Student: The target is a Bet v I/Major latex protein domain-containing protein: MIMGVVTQEYATPVAVPPTRLFKAMALDFHNLFPKIVEQIKSIEIIEGNGGPGTIKKLTLIEGDITEYKLHRVDEIDEARFVYNFSAIEGSDWGETLEKVSFESQLVEGSNGGSIRKVRVQFFTKGDTTISEKELKAWQAKVEGLVKIVERFLLANPDY

The starting minibinder is: VKKDATREEIAERLGPPLGIINEVADDPDATEAEIFLALFLYYNDHGDYDTAALAFKYFWENN

A model of the two together, with the target as the first chain:
């Protein structure tokens, strides 16, 4: 098996505390995201109970096409605000990817906010490459989702 | 990713004036994804949540 690894790292300030953001982004991810992100039709836990080894099936709307992704929880640690998971299947991947590993940790930011530290590793098949344009699009999609969550949390202080 | 939409095509699809597109995405080589994300952030910050949601939808569909 020939595969490569492409790594992307970034940090994003978010205007809500780590405890609130971790609930939304990790603990309650499968319930919240389908309600607030119209492109996510559903997130179903098909194996496990939320801890390491849990398999979540995301059903996504891509224009007229319904796609899916399978996520495996690799680590979840509420005390450290660590949520690591891997996308292990994607219906639109063809023969380009084996998996995508997402590592995140929240730390306290300025004014009671958070800094969301992210490391993404793309495990590619064959001689597949990922352009800088494609990497920016992946990061932009994730940061856009975080912005939607931030807006929800600011609008819903009792959540 | 297929062929990127032009800024004129984006203005027609989403409705922002071309001048706003050029202001929020001032790099002439900005990708379609970067432009739609910039428009999402712009309209989200300005309280136009319907336009912001549409911008994010087009961003998502092209990536």
């Amino acid at each position: 098996m020939i595969m490569g690894v492409v790594t992307q790292e970034y940090a994003t300030p978010v205007a809500v505390p780590p405890t609130r953001l971790f609930k939304a982004m990790a603990l309650d991810f499968h319930n919240l995201f389908p309600k607030i992100v119209e492109q996510i039709k559903s997130i179903e836990i098909i194996e496990g109970n939320g801890g390491p080894g849990t398999i979540k099936k995301l059903t996504l709307i891509e224009g007229d096409i319904t796609e899916y992704k399978l996520h495996r929880v690799d680590e979840i640690d509420e005390a450290r605000f660590v949520y690591n998971f891997s996308a292990i299947e994607g219906s639109d991947w063809g023969e380009t990817l084996e998996k995508v590993s997402f590592e995140s940790q929240l730390v306290e930011g300025s004014n009671g906010g958070s800094i969301r530290k992210v490391r993404v590793q793309f495990f590619t098949k064959g001689d597949t490459t990922i352009s800088e344009k494609e990497l920016k699009a992946w990061q932009a999609k994730v940061e856009g989702l975080v912005k939607i969550v931030e807006r929800f949390l600011l609008a819903n202080p009792d959540y | 990713v297929k062929k990127d939409a032009t800024r004129e095509e984006i203005a027609e699809r989403l409705g922002p004036p071309l001048g706003i597109i050029n202001e929020v995405a001032d790099d002439p080589d900005a990708t379609e994804a970067e432009i739609f994300l910039a428009l999402f952030l712009y309209y989200n910050d300005h309280g136009d949540y319907d336009t912001a949601a549409l911008a994010f939808k087009y961003f998502w569909e092209n990536n």

All structures and binding outcomes here are in silico predictions, not measurements.

Does the binder's F40→M variant outperform the starting design at binding?

Tutor: Yes, it is predicted to outperform it, and it becomes the reference, the design that further swaps build on. In the binder's helix 3, F40 lies against the target's K147 and I148. Methionine keeps both and also reaches target G144, perhaps because its flexible chain settles more easily here. Elsewhere, binder E34 gains packing against target K136.

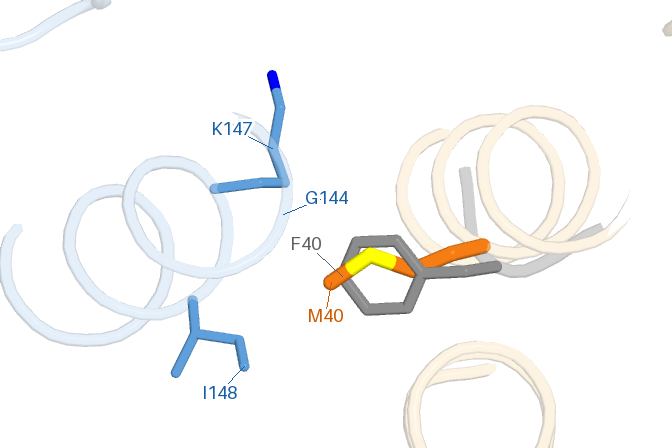
F40→M is shown beside target G144, K147 and I148, with the old side chain gray, the new one orange and the target residues blue. Throughout, dashed lines are the polar contacts of just the one model drawn; the text goes by what most predictions agree on, which may be fewer bonds.

Student: How does F56→S rate as a change to binding?

Tutor: Very harmful, by the prediction, so the reference stays. F56, in the binder's helix 4, rests on the target's Q39, G144, L145 and I148. With serine, no reliable bound arrangement emerges. A small polar group probably cannot cover this largely nonpolar patch.

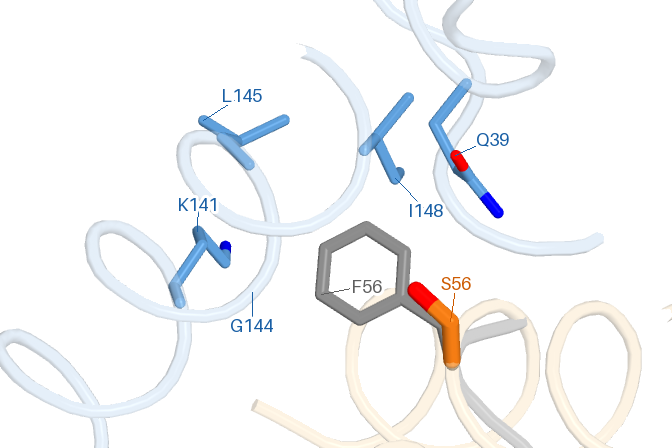
F56→S is laid onto the earlier design's pose, near target Q39, G144, L145 and I148.

Student: Is complex formation favoured or disfavoured by L37→N?

Tutor: Strongly disfavoured in the model, and leucine stays. L37 in helix 3 touches the target's A140, whereas the asparagine variant cannot be placed with confidence. A polar amide is plausibly a poorer partner for alanine's methyl group, at least in this design.

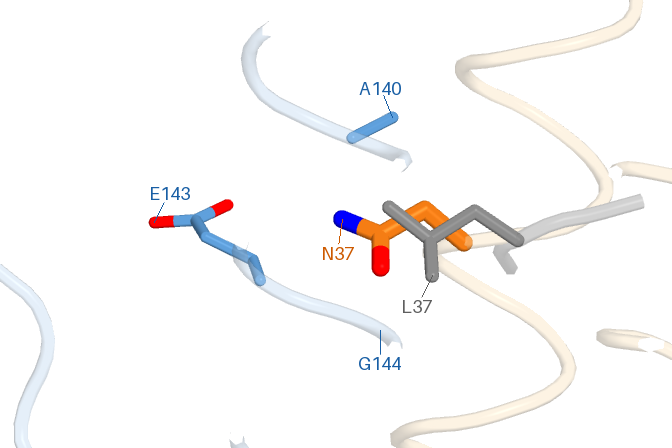
L37→N is shown with target A140, E143 and G144.

Student: Does the D4→Q variant outperform the reference?

Tutor: No, it is predicted to underperform and is dropped. D4, in a binder loop, forms a salt bridge with the target's K133. Glutamine still touches that lysine but has no charge, so the lost attraction is the likely cost.

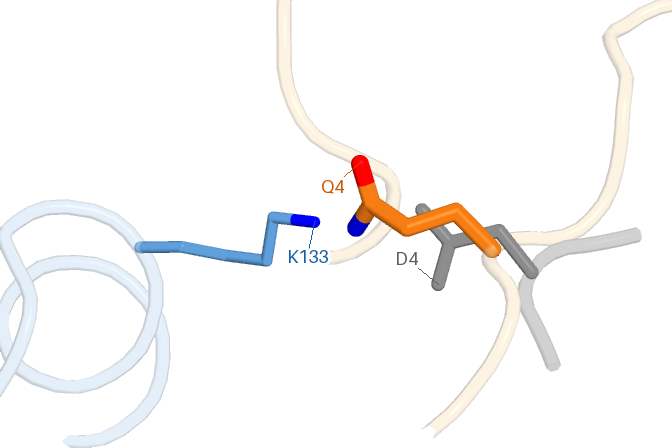
D4→Q is shown beside target K133.

Student: How would you rate W60→S?

Tutor: It is expected to be very harmful, so tryptophan stays. From helix 4, W60 presses against the target's Q39, E62, K141 and L145, and hydrogen-bonds to target E62 and the backbone of target I61. Serine leaves no dependable pose. It can hydrogen-bond too, but presumably lacks the reach and surface of the indole ring.

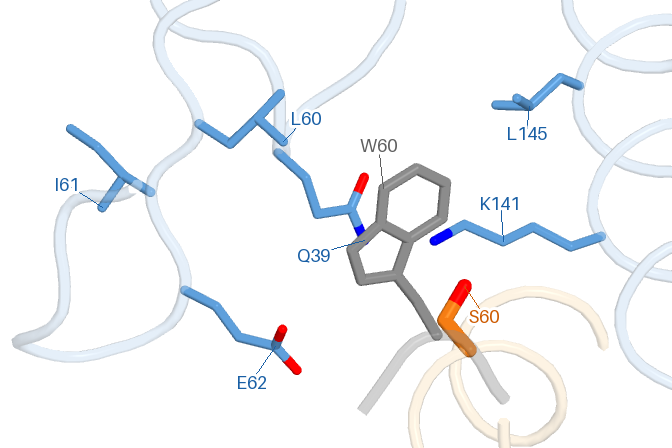
W60→S is shown among target Q39, I61, E62, K141 and L145.

Student: Does E34→Q + L41→V favour or disfavour the complex?

Tutor: Neither; predicted formation is about the same, and the reference is unchanged. Both positions are in helix 3. Q34 gives up the salt bridge to target K136 but still lies against it, while V41 touches target K147 as leucine does. Neither that bridge nor the longer side chain seems essential, though the swaps could offset each other.

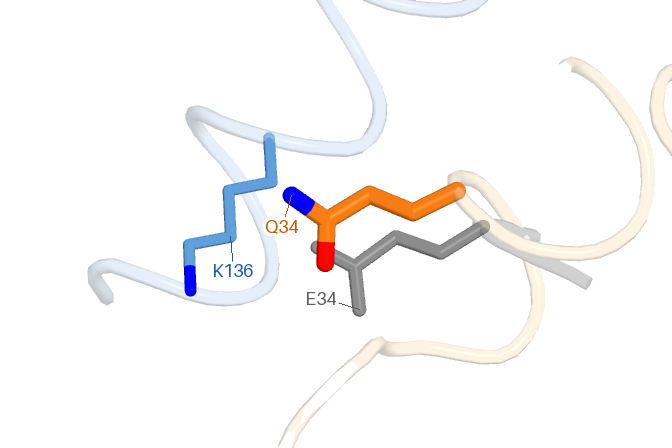
E34→Q is shown beside target K136.

Student: Does Y49→E outperform the reference at binding?

Tutor: No, it underperforms in the prediction and is set aside. Y49 in helix 4 leans on the target's R151. Glutamate might look like a natural partner for arginine, yet it only touches it, without a salt bridge. The aromatic ring probably offers the better surface.

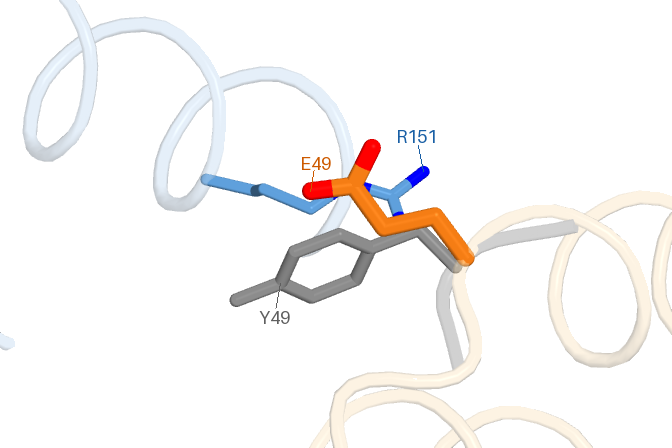
Y49→E is shown beside target R151.

Student: What is your rating of F56→T?

Tutor: Very harmful to modelled binding, so F56 remains. The ring's packing on target Q39, G144, L145 and I148 gives way to a complex too uncertain to describe. Threonine has a methyl group that serine lacks, but that is apparently no substitute for a phenyl ring.

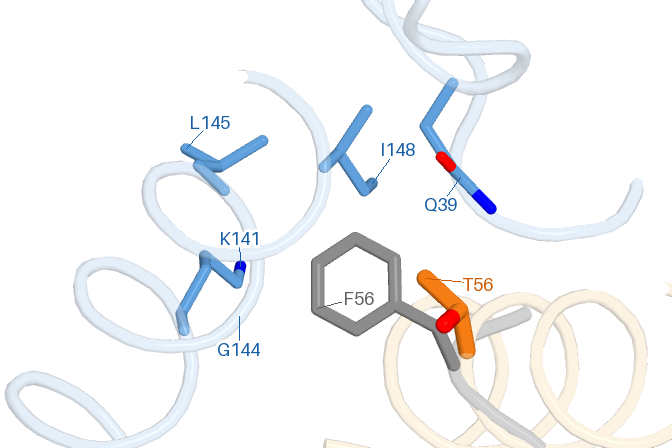
F56→T is laid onto the earlier design's pose, near target Q39, G144, L145 and I148.

Student: Is the complex favoured or disfavoured by W60→Y?

Tutor: Strongly disfavoured, as computed, and the swap is not kept. Tryptophan combines broad packing with hydrogen bonds to target I61 and E62, while tyrosine yields no trustworthy placement. Being aromatic and able to donate a hydrogen bond seems insufficient, so the indole's size and geometry probably matter.

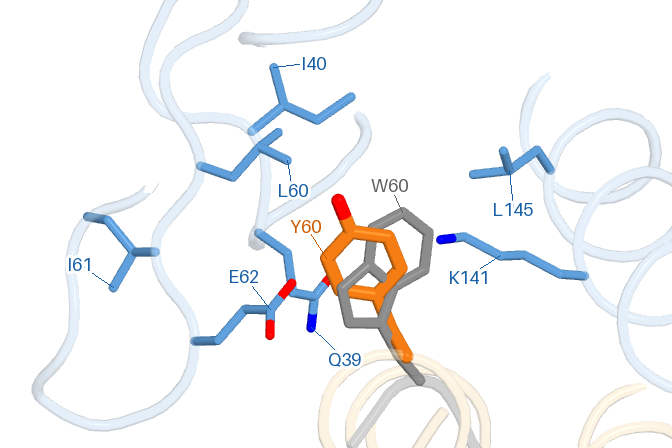
W60→Y is shown among target Q39, I61, E62, K141 and L145.

Student: Does the E34→R + E61→L variant outperform the reference?

Tutor: No, it is predicted to underperform by a wide margin, and neither swap stays. In the reference, binder E34 pairs with target K136, and binder E61 in helix 4 touches G63 in a target loop. The variant has no convincing bound position. Arginine may be repelled by the lysine, or leucine may suit the loop poorly, but their effects cannot be separated.

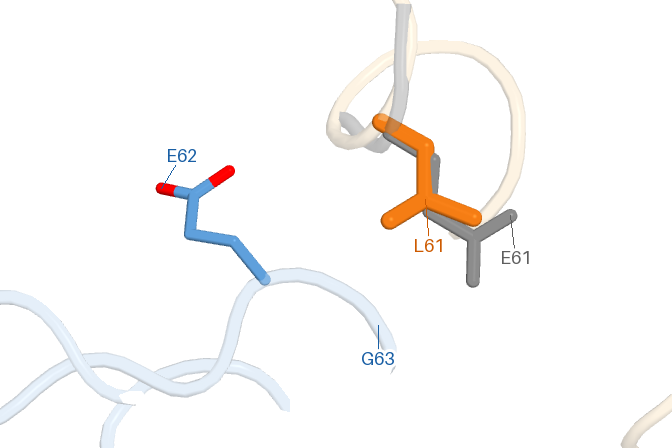
E61→L is shown with target E62 and G63.

Student: How does A53→D rate?

Tutor: Beneficial, according to the prediction, and this variant becomes the reference. A53 in helix 4 has no lasting contact with the target, whereas aspartate forms a salt bridge with target R151. That new charge pair is the likely reason. Binder W60 also picks up a contact with target L60.

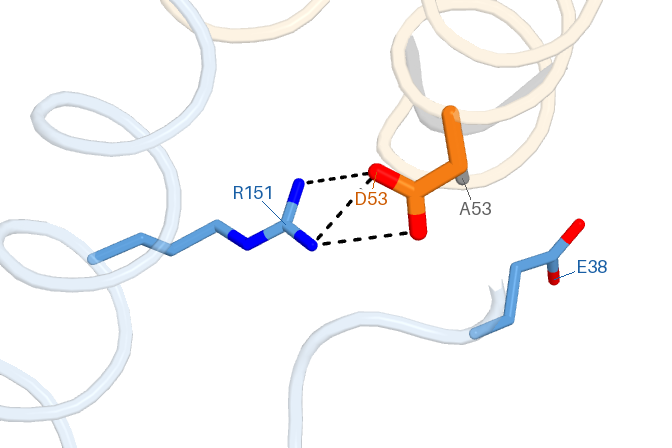
A53→D is shown with target E38 and R151.

Student: With D53 in the binder, does L37→N favour or disfavour complex formation?

Tutor: It is predicted to disfavour it, so L37 stays. The setback is smaller than before, and this time asparagine sits against target A140, as leucine does. The added salt bridge may help hold the binder in place despite a less suitable contact here.

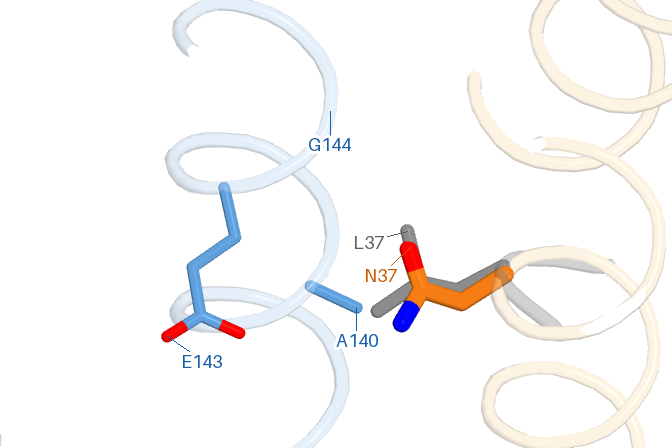
L37→N is shown near target A140, E143 and G144.

Student: Does M40→E outperform the reference?

Tutor: No, its computed binding is far poorer, and methionine stays. M40 covers target G144, K147 and I148, and with glutamate the binder finds no clear placement. Despite the nearby lysine, pressing a charge against glycine and isoleucine is probably costly.

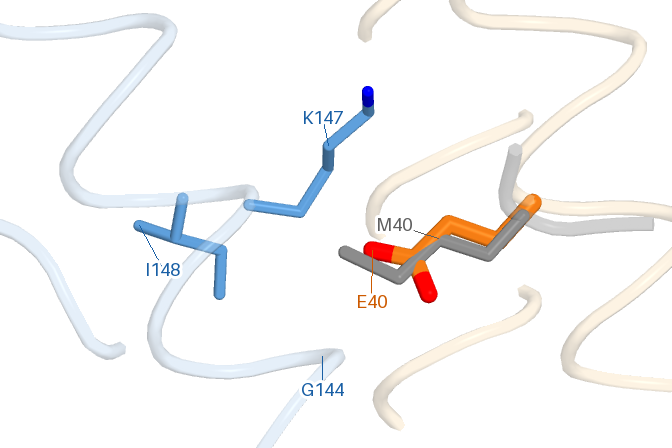
M40→E is shown with target G144, K147 and I148.

Student: How would you rate M40→F + N63→S?

Tutor: Beneficial in the model, and both swaps enter the reference. The restored F40 meets target G144, K147 and I148, just as methionine does. In the binder's terminal loop, N63 rests on target A137, while serine only grazes A137 and K141. Binder D4 and T31 lose their contacts with target K133, and binder A33 loses target A137. These contacts do not explain the gain, and neither swap can be credited alone.

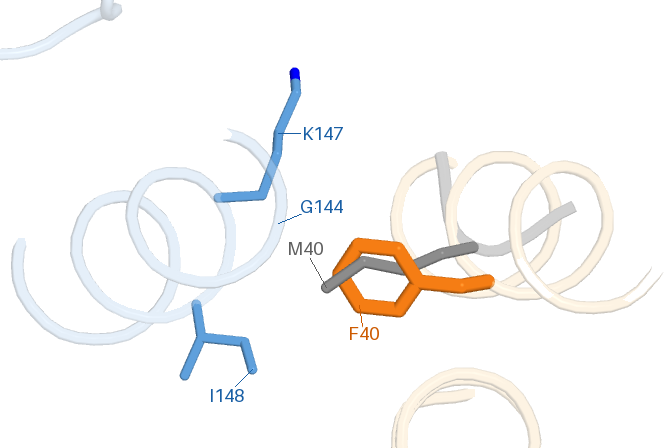
M40→F is shown with target G144, K147 and I148.

Student: Is complex formation favoured or disfavoured by D53→Y + F56→L?

Tutor: Heavily disfavoured, the prediction says, so the reference holds. The variant removes both the charge that pairs with target R151 and the ring that covers target Q39, G144, L145 and I148, and no reliable complex results. Leucine is nonpolar but may be the wrong size or shape, although either swap could be responsible.

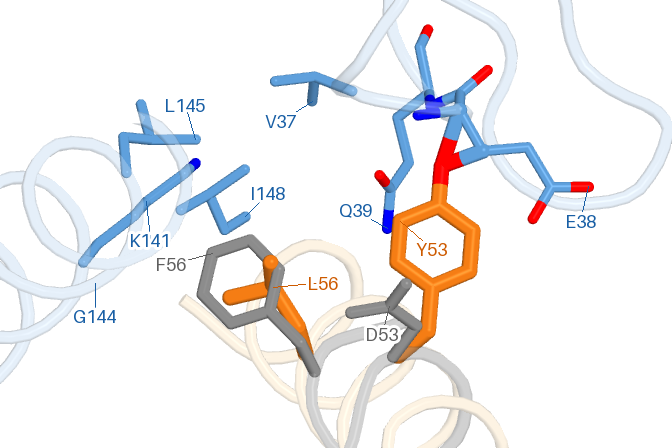
D53→Y + F56→L is shown near target E38, Q39, G144, L145 and I148.

Student: Does the F56→N variant outperform the reference?

Tutor: No, it is expected to underperform and is left behind. Asparagine only brushes target Q39 and I148, and loses the ring's contacts with G144 and L145. Binder F40 also loses target K147, and binder W60 its hydrogen bond to target E62. This suggests that F56 helps seat its neighbours.

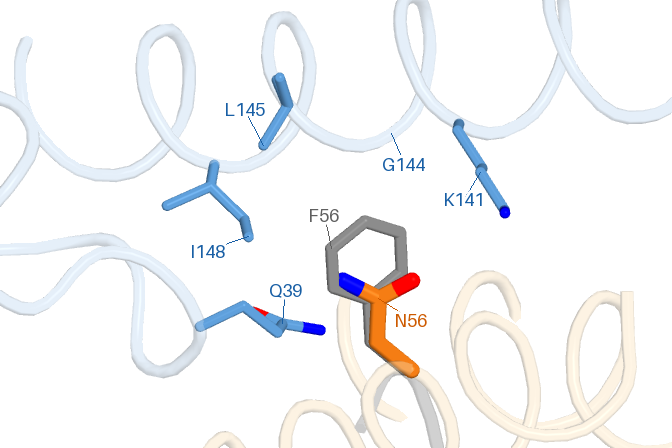
F56→N is shown among target Q39, G144, L145 and I148.

Student: What is your rating of P16→V + L37→N?

Tutor: Beneficial for predicted binding, and the pair joins the reference. Position 16, in a binder loop, has no stable target contact as either proline or valine. N37 only skims target A140, where leucine packs, and binder E34 gains a salt bridge to target K133. Since L37→N alone does harm in earlier references, replacing proline may let the binder adjust. But P16→V is never tried alone and the background has changed, so the cause is uncertain.

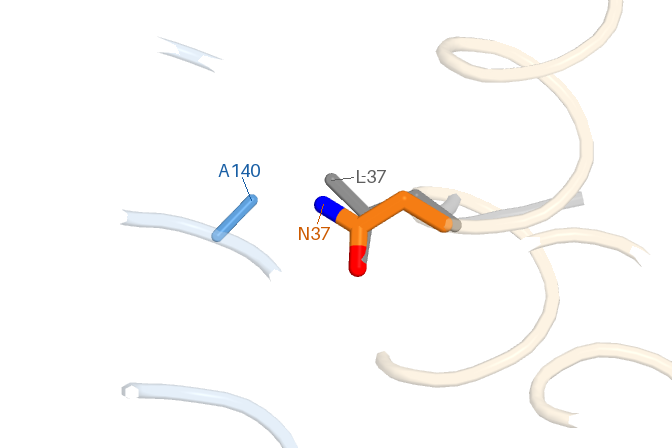
L37→N is shown beside target A140.

Student: Does D53→L + F56→Y favour or disfavour the complex?

Tutor: It disfavours it in the model, and neither swap is kept. L53 touches target I148 and removes a negative charge close to target E38, but gives up the salt bridge to target R151. Binder N44 also loses its hydrogen bond to that arginine. Y56 keeps target G144, L145 and I148, loses Q39, and hydrogen-bonds to the backbone of K141. The losses at R151 may outweigh the gains, though tyrosine's own effect is not isolated.

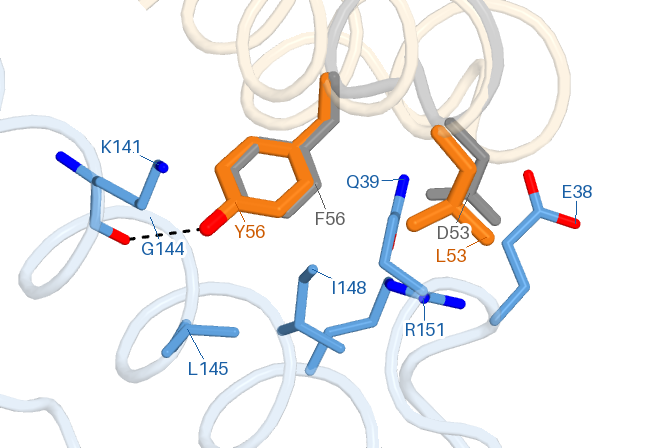
D53→L + F56→Y is shown near target E38, Q39, K141, I148 and R151.

Student: Which design ranks best overall?

Tutor: The one carrying P16→V + L37→N + A53→D + N63→S, with phenylalanine back at position 40: VKKDATREEIAERLGVPLGIINEVADDPDATEAEIFNALFLYYNDHGDYDTADLAFKYFWENS

Its predicted binding is far better than the starting design's, and its interface is modelled with confidence.

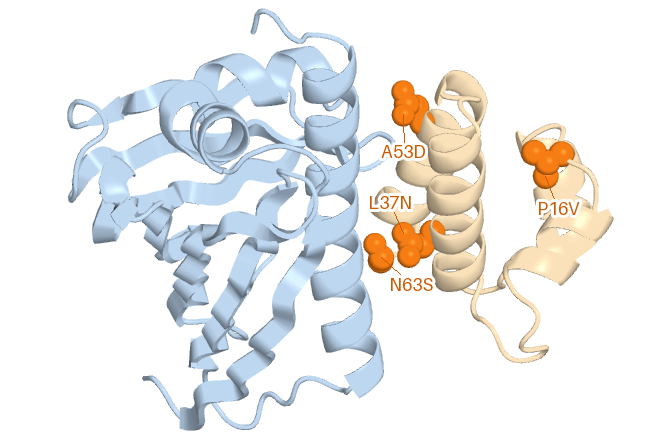
The whole final complex is shown with the target pale blue, the binder pale orange and the side chains that differ from the start as orange spheres.

Student: So what does this target want from a binder?

Tutor: The predictions favour large aromatic side chains on helix 4. Binder F56 covers the target's Q39, G144, L145 and I148, and binder W60 packs on target Q39, K141 and L145 while hydrogen-bonding to E62. Binder F59 also lies on target A140 and K141, though it is never varied. On helix 3, position 40 suits a sizeable nonpolar residue, either phenylalanine or methionine. Around the target's R151, the favoured arrangement is a tyrosine at binder position 49 and an aspartate at 53, accompanied by a hydrogen bond from binder N44.

The predictions argue against small polar residues at binder position 56, serine or even tyrosine at 60, and glutamate at 40 or 49. Arginine at 34, near the target's lysines, is suspect, though seen only in a pair. Asparagine at 37 depends on its background, so it is best judged together with the rest of the binder.